The target was acylphosphatase from Pentapetalae: MSDLNSTSNLKTVRAVIKGRVQGVFYRDWTVENAKELGLKGWVRNRRDGSVEALFSGSLEKVQEMEQRCRRGPPSAIVTGLDVVPCDDDPGSGFERKQTA

The starting antibody Fv, with its heavy chain (HC) and light chain (LC) each numbered sequentially, was: VH: QVHLQQSGAELMKPGASVKISCKATGYDFDEEFTEWVKQRPGHGLEWLGEINPANDLTHYNEKFKGKATFTTDTSSNTAYMQLSSLTSEDSAVYYCSRRFGYIGLDYWGQGTSVTVSS VL: DIVMTQATPSIPVTPGESVSISCRSNKSLVSSNGKNHLYWFLQRPGQSPRLLIFRASKRASGVPDRFSGSGSGTAFTLRISRVEAADVGIYFCLQVLISPFTFGAGTKLELK

Backbone model:
């Protein structure tokens, strides 16, 4: 059963962030930002050098997180951001996941 | 218990190469970057760079690019640093460390002394 | 490269005193989220460095509360209250905002 508090188009997306994004605190930065926005999901490194995340929450907060990811933490150089709708279960919080 | 065990001291001749090992236990080696740091007597600490064991992604301090080369063996949870074309400027203690997110360099190896004699 | 300056190379102290160690950077270490990417380490004689403070003010696990970090931007302070013999060694600051990561030259704490 969905939450009773909003009809604001709850949204789940999967994001793949490309560039110089590993070794720049991208995962911890993502956890802090997602929690600030009240999002659920996860973030992980991928073996191909990208960062992957799942973001779930209100449309406005998911869109804000996407904009933040285009910049990333200070040392990041983001060269691409691919975002697709996703049906995956976001879980109950926001956490780091094992590298895939 | 997180532990980083480095290989023993090395006495080297100029022009040679040396390979230092750093064996990790007590954490998931593949999930954290391994950092390398140089300390010369009378000088401070210098960051040499880092490696991601999961994919061998490396970041070198430009000052040491070509001098230091980082590799890992994930089957043995061991990071390596090779120093090439040794000179007296390479005489130092070398440390490996784990970088754990925002906490940073929270565990360090015991150090490996490299002495380059003329 | 970001230059980290610890202007005082050595500080003599008596056990029980409080001491402050300064570290300055030539560029702001504040990220866009207001966090300072400044770290403090102690290297005791004959030992490897030990993390004391991360992100300017957070104590690492197992570090006594008599160690505290403060400051923001370009100026940072490590304060040690009630100095003990075990606190002898060299204190380094480190910035991790921008690669290459760079250390200060160190401040040696010595017992009188």
């Amino acid at each position: 059963m969905s939450d009773l508090n909003s009809t604001s188009n709850l949204k789940t997306v999967r994001a793949v962030i490309k560039g110089r994004v590993q070794g720049v605190f991208y995962r911890d930065w993502t956890v802090e930002n997602a929690k600030e926005l009240g999002l659920k999901g996860w973030v992980r490194n991928r073996r191909d050098g990208s960062v992957e995340a799942l973001f779930s929450g209100s449309l406005e907060k998911v869109q804000e997180m996407e904009q933040r990811c285009r910049r990333g933490p200070p040392s990041a150089i983001v060269t691409g951001l691919d975002v697709v709708p996703c049906d995956d279960d976001p879980g109950s919080g926001f956490e780091r996941k094992q590298t895939a | 218990q997180v532990h980083l065990q480095q290989s023993g001291a090395e006495l080297m001749k100029p022009g040679a190469s040396v390979k230092i090992s750093c064996k990790a236990t007590g954490y998931d080696f593949d999930e954290e970057f391994t950092e390398w740091v140089k300390q010369r007597p009378g000088h401070g600490l210098e960051w040499l760079g880092e490696i991601n064991p999961a994919n061998d992604l490396t970041h070198y301090n430009e000052k040491f690019k070509g001098k230091a080369t980082f590799t890992t063996d994930t089957s043995s949870n061991t990071a390596y640093m090779q120093l090439s074309s040794l000179t007296s400027e390479d005489s130092a203690v070398y440390y490996c460390s784990r970088r754990f997110g925002y906490i940073g360099l929270d565990y360090w190896g015991q150090g490996t002394s490299v002495t380059v004699s003329s | 490269d970001i230059v980290m300056t610890q202007a005082t190379p050595s500080i003599p102290v008596t056990p029980g005193e409080s001491v402050s160690i300064s570290c300055r950077s030539n560029k702001s270490l504040v990220s866009s989220n207001g966090k300072n990417h400044l770290y403090w380490f102690l290297q005791r004689p004959g030992q490897s460095p030990r993390l004391l403070i991360f992100r300017a003010s957070k104590r690492a696990s197992g570090v006594p509360d008599r160690f505290s970090g403060s400051g923001s931007g370009t100026a940072f302070t490590l304060r040690i209250s009630r100095v003990e013999a075990a606190d002898v060694g060299i204190y380094f600051c480190l910035q991790v905002l921008i690669s290459p990561f760079t250390f200060g030259a160190g401040t040696k704490l010595e017992l009188k």

All structures and binding effects described here came from prediction rather than measurement.

## Variant 1: HC R99Q, LC H37W

HC Arg99, in CDR-H3, hydrogen-bonded to the target's Gly23 backbone and lay against Gly23 and Phe25, while LC His37, in CDR-L1, had no steady contact. At first pass, the replacements seemed neutral for predicted binding, and the starting design remained the parent sequence. HC Gln99 kept only Phe25, whereas LC Trp37 reached target Phe25 and Pro74, so loss and gain may have cancelled.

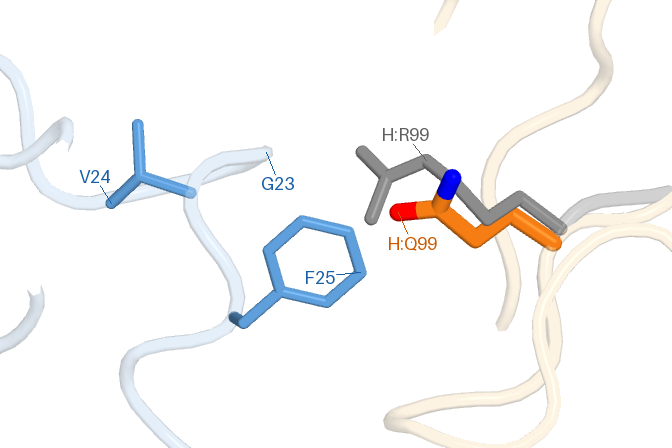
HC R99Q beside target Gly23, Val24 and Phe25, with the old side chain gray, the new one orange and target residues blue. Here and below, any dashes link polar atoms that lie close in one sampled model; the text goes by what most predictions agree on, which may be fewer bonds.

## Variant 2: HC Y102E, LC S31D

HC Tyr102, in CDR-H3, rested against target Phe25, Asp28, Trp29 and Glu32, with a backbone hydrogen bond to Asp28. LC Ser31 touched target Pro74. The computed estimate was that the pair greatly weakened binding. LC Asp31 preserved its contact, but HC Glu102 lost the ring's packing and approached target Glu32, where like charges probably repelled.

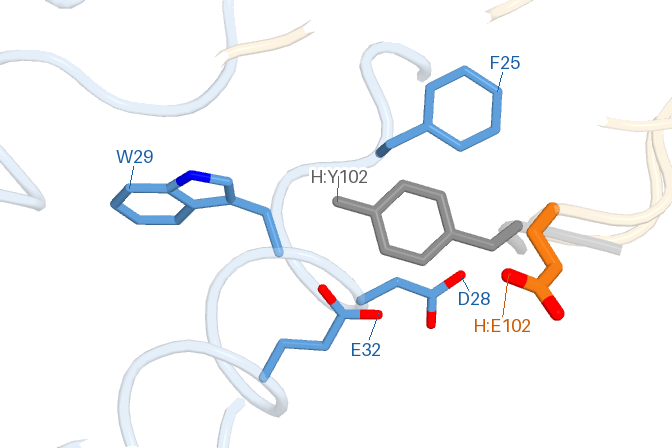
HC Y102E with target Phe25, Asp28, Trp29 and Glu32.

## Variant 3: LC S32P

LC Ser32, in CDR-L1, had no steady target contact. With proline engineered in, the target was predicted to find an essentially unchanged partner. The new ring met target Pro74, apparently to little effect, and was not retained.

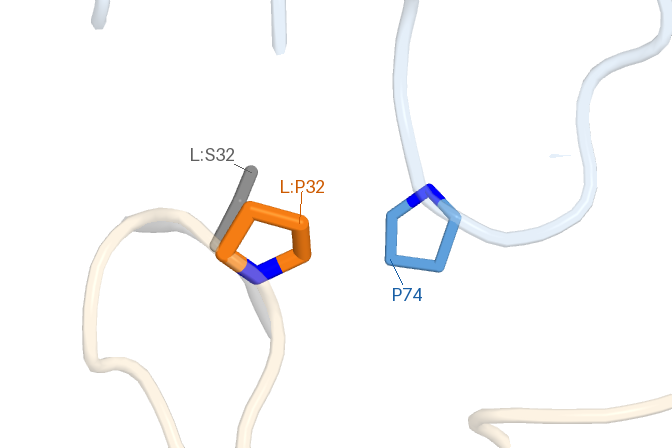
LC S32P beside target Pro74.

## Variant 4: HC Y102I, LC R55L

These replacements removed the HC Tyr102 ring from the target's helix and changed LC Arg55, which formed a salt bridge with target Glu32. Once both were in place, the modelled antibody bound far more loosely. HC Ile102 reached only target Phe25 and Asp28, and LC Leu55 lost contact. LC Lys35 took over the bridge, but HC salt bridges to target Arg27 and Arg96 disappeared. Either replacement could have been responsible.

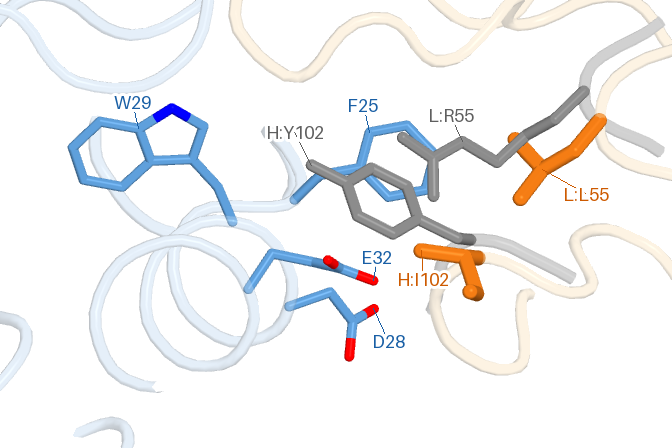
HC Y102I and LC R55L with target Phe25, Asp28, Trp29 and Glu32.

## Variant 5: HC Y102L, LC L97Y, LC I98Q

Here HC Tyr102 changed along with two CDR-L3 residues. LC Leu97 touched target Pro74 and hydrogen-bonded through its backbone to Ser75, which LC Ile98 only grazed. On first inspection, the set seemed to hurt predicted binding severely. The LC contacts persisted, but HC Leu102 missed target Trp29 and Glu32, making it the likeliest cause.

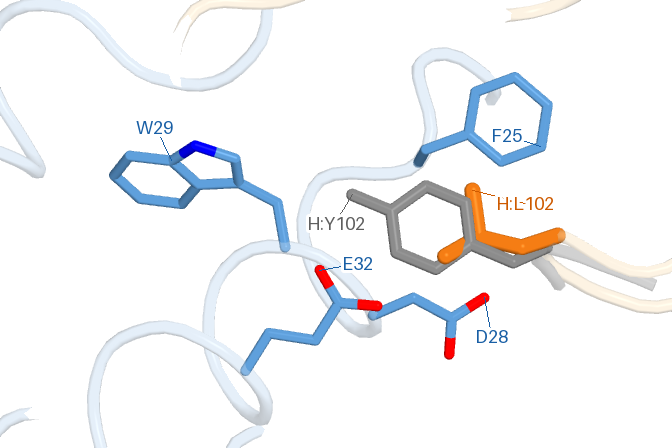
HC Y102L with target Phe25, Asp28, Trp29 and Glu32.

## Variant 6: HC Y102L

This variant changed only HC Tyr102, whose ring spanned target Phe25, Asp28, Trp29 and Glu32. The prediction was that leucine greatly weakened binding. It kept the backbone bond to Asp28 but again missed Trp29 and Glu32. In this parent sequence, the broad aromatic surface apparently supplied packing that a shorter aliphatic chain could not.

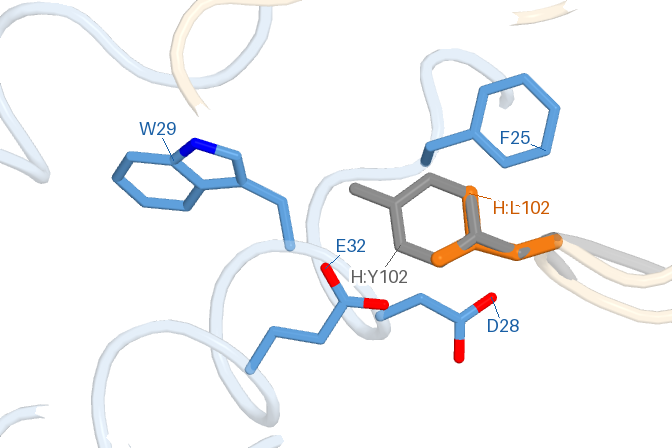
HC Y102L alone, with target Phe25, Asp28, Trp29 and Glu32.

## Variant 7: HC Y102A, LC H37Y

The helix-contacting HC Tyr102 was cut back to alanine, and LC His37, which lacked a steady partner, was enlarged. Given these replacements, the target was expected to find a much looser partner. HC Ala102 held only target Asp28. LC Tyr37 reached target Phe25, but this apparently could not make up for the missing ring.

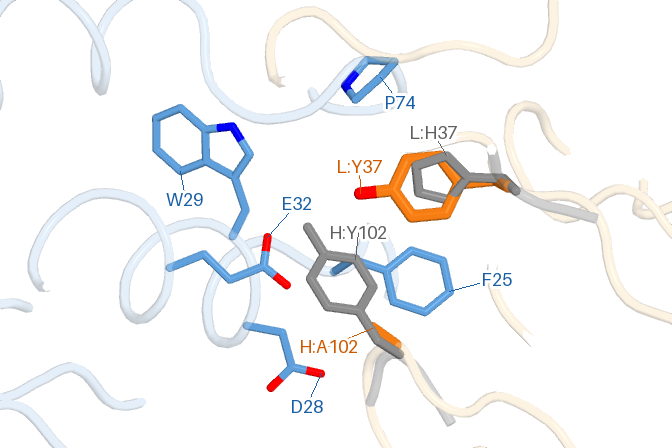
HC Y102A and LC H37Y with target Phe25, Asp28, Trp29, Glu32 and Pro74.

## Variant 8: HC F33S, HC N52T, HC H59Q

In CDR-H1, HC Phe33 covered target Gln22 and Gly23. In CDR-H2, HC Asn52 hydrogen-bonded to target Gln22, and HC His59 lay against target Arg20. Once all three were replaced, predicted binding was far looser. No reliable bound arrangement emerged, so new contacts could not be assigned. Disturbing several supports of one target segment together may have been too much.

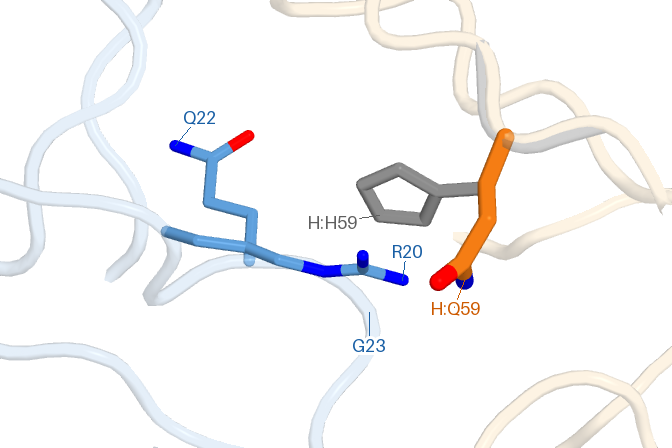
HC H59Q, laid onto the parent's pose, with target Arg20, Gln22 and Gly23.

## Variant 9: LC S31D, LC H37W, LC L97Y

LC Ser31 and LC Leu97 both touched target Pro74, the latter also bonding to Ser75, while LC His37 made no lasting contact. At first pass, the combination seemed to help predicted binding, and it became the parent sequence.

LC Trp37 bridged target Phe25 and Pro74. LC Asp31 and LC Tyr97 stayed against Pro74, and Tyr97 formed a backbone-to-backbone bond with Ser75. HC Tyr102 also gained hydrogen bonds to target Glu32 and the Trp29 backbone. Aromatic rings suit proline and phenylalanine surfaces, so fuller packing was a plausible cause, although no replacement was isolated.

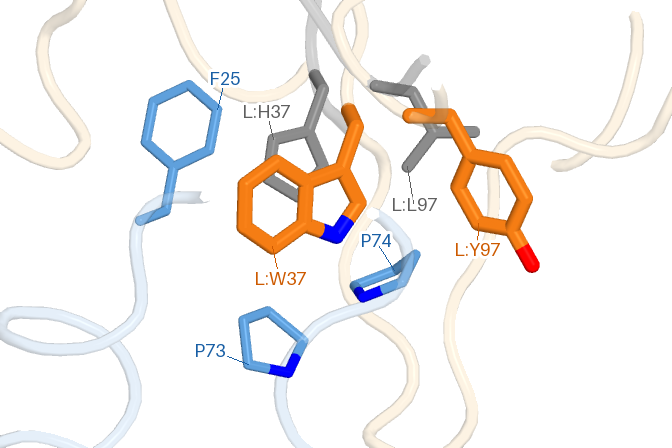
LC L97Y and LC H37W with target Phe25, Pro73 and Pro74.

## Variant 10: HC E50M, LC V96G

HC Glu50, in CDR-H2, only brushed target Gly23, and LC Val96, in CDR-L3, sat against target Phe25. The modelled estimate was that the pair weakened binding. HC Met50 settled against Gly23, but LC Gly96 scarcely reached Phe25, and several other HC contacts lapsed. Removing the valine may have left a gap beside the target's ring.

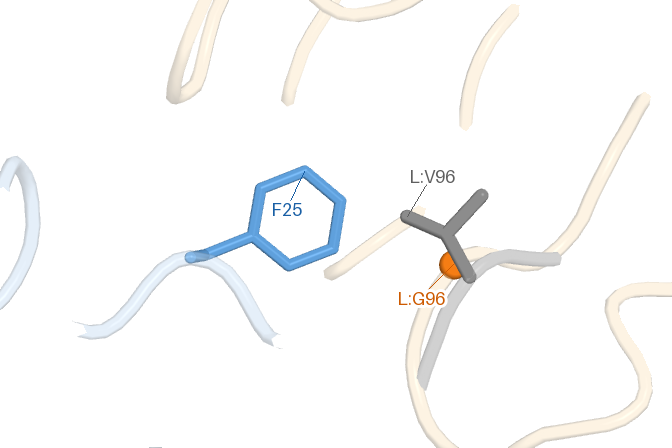
LC V96G beside target Phe25.

## Variant 11: HC R99Q

HC Arg99, which bonded to the target's Gly23 backbone and touched Gly23 and Phe25, was now replaced alone. With glutamine there, the target was predicted to find a tighter partner, and the variant became the parent sequence. HC Gln99 retained only Phe25 in this model, so contacts did not explain the gain. A neutral side chain may have been cheaper to bury, although the same replacement brought no net benefit in variant 1, where the LC differed.

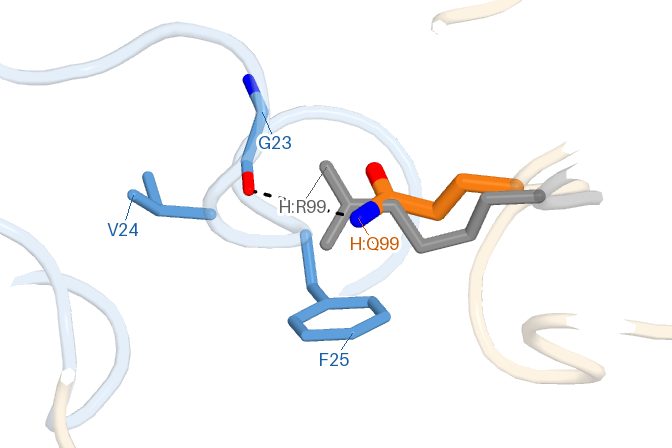
HC R99Q with target Gly23, Val24 and Phe25.

## Variant 12: HC Y102L, HC I103K

HC Tyr102 still spanned target Phe25, Asp28, Trp29 and Glu32, hydrogen-bonding to Asp28 and Glu32. Its neighbor HC Ile103 had no steady contact. Once both were replaced, the antibody was predicted to bind more tightly, and this became the parent sequence.

HC Leu102 touched only target Asp28 and Glu32, HC Lys103 found no stable partner, and LC Ser32 gained a hydrogen bond to target Arg71. These contacts hardly explained the contrast with variant 6. Lysine may have complemented the acidic helix from a distance, or LC Trp37, now covering target Phe25, may have made the tyrosine dispensable.

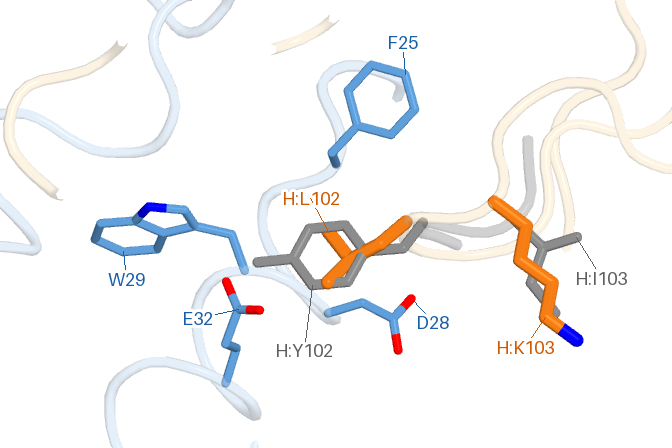
HC Y102L and HC I103K with target Phe25, Asp28, Trp29 and Glu32.

## Variant 13: HC F33Y, HC A54S, LC F101M

HC Phe33 covered target Gln22 and Gly23, HC Ala54 touched target Thr99 and bonded through its backbone to Arg47, and LC Phe101 met target Phe25. On first inspection, the replacements seemed to hurt predicted binding. HC Tyr33 added hydrogen bonds to target Gly23 and Asn45, but HC Ser54 lost the Arg47 bond and LC Met101 left Phe25. The losses apparently outweighed the added polar contacts.

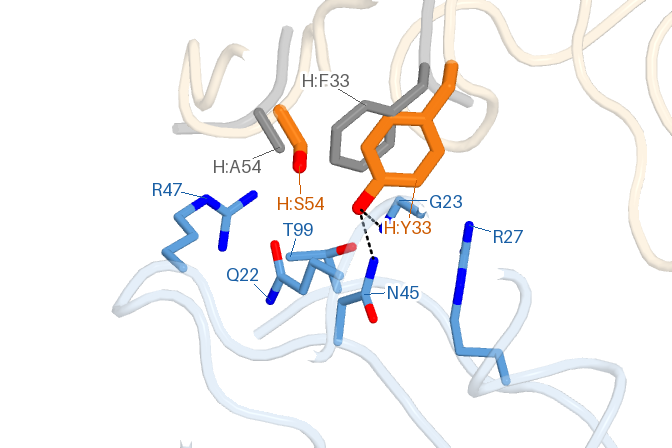
HC F33Y and HC A54S with target Gln22, Gly23, Arg27, Asn45, Arg47 and Thr99.

## Variant 14: HC G104A

HC Gly104, in CDR-H3, lay at the fringe of target Phe25. The prediction was that alanine left binding about the same. Its methyl group reached the ring but probably added too little surface to matter, and glycine was kept.

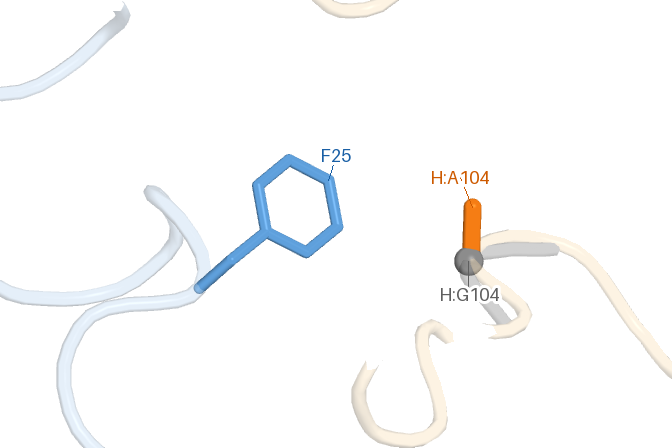
HC G104A beside target Phe25.

## Variant 15: HC F33T

The ring of HC Phe33 lay across target Gln22 and Gly23. With threonine substituted, the target was expected to find a comparable partner, and the parent sequence stood. HC Thr33 kept Gly23, while LC Lys35 gained a salt bridge to target Glu36. An aromatic residue thus appeared unnecessary here.

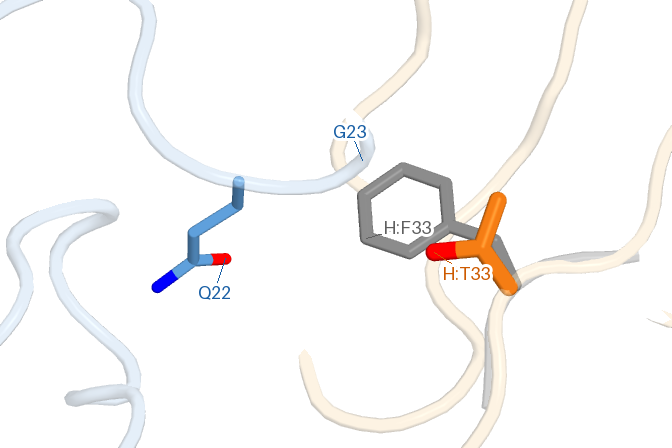
HC F33T with target Gln22 and Gly23.

## Variant 16: LC S99E

LC Ser99, in CDR-L3, hydrogen-bonded to target Arg20. Once glutamate was installed, the modelled antibody bound much as before, and serine was kept. The hydrogen bond became a salt bridge, whose benefit may have been offset by the cost of stripping water from the charges.

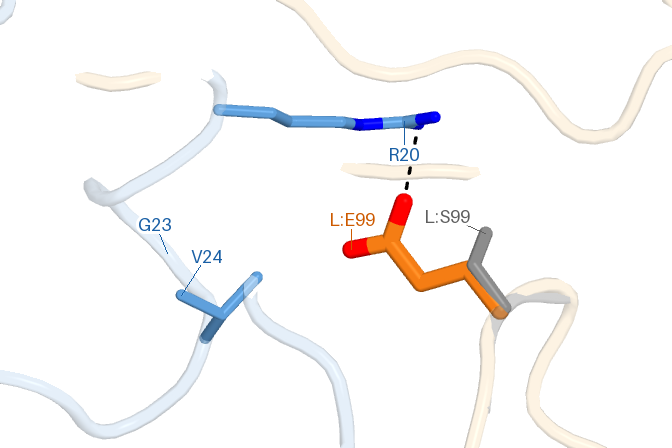
LC S99E with target Arg20, Gly23 and Val24.

## Variant 17: HC G101K

HC Gly101, in CDR-H3, made glancing contact with target Phe25 and Asp28. At first pass, lysine seemed neutral for predicted binding, and it was not retained. It leaned against Asp28 without forming a salt bridge, while LC Phe101 lost target Phe25, perhaps cancelling any gain.

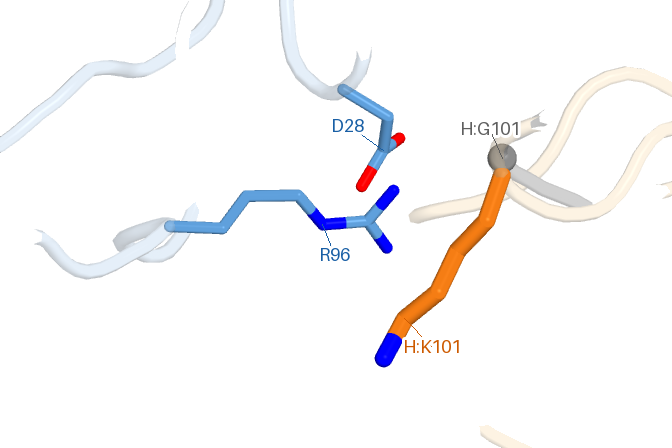
HC G101K with target Asp28 and Arg96.

## What the target favored

The best design was variant 12, which carried HC R99Q, Y102L and I103K with LC S31D, H37W and L97Y. It had a confidently modelled interface and far better predicted binding than the starting design.

Its sequence was: VH: QVHLQQSGAELMKPGASVKISCKATGYDFDEEFTEWVKQRPGHGLEWLGEINPANDLTHYNEKFKGKATFTTDTSSNTAYMQLSSLTSEDSAVYYCSRQFGLKGLDYWGQGTSVTVSS VL: DIVMTQATPSIPVTPGESVSISCRSNKSLVDSNGKNWLYWFLQRPGQSPRLLIFRASKRASGVPDRFSGSGSGTAFTLRISRVEAADVGIYFCLQVYISPFTFGAGTKLELK

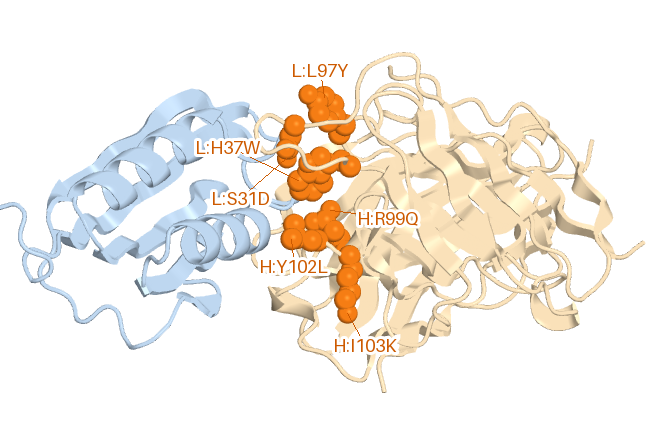
The final complex, with the target pale blue, the antibody pale orange and side chains that differ from the start as orange spheres.

The predictions favored nonpolar enclosure of target Phe25, Pro73 and Pro74, provided by aromatic LC Trp37, Tyr97 and Phe101 together with LC Val96. Beside target Gly23 and Phe25 they preferred neutral HC Gln99, which also bonded to the Gly23 backbone in the final model. Against the acidic helix, HC position 102 needed tyrosine in the starting context, and leucine was favored only alongside HC Lys103 and the earlier retained replacements.

Polar contacts framed this core, although they were not tested singly. HC Glu31 and HC Glu32 paired with target Arg27 and Arg96, and LC Arg55 with target Glu32. The amides of HC Asn52 and HC Asn55 held target Gln22, and the HC Ala54 backbone bonded to target Arg47.

The predictions disfavored variants that placed an acid at HC position 102, removed packing around target Phe25, or changed several residues facing target Arg20 to Gly23 at once. Adding a small contact or an isolated salt bridge brought no clear predicted gain.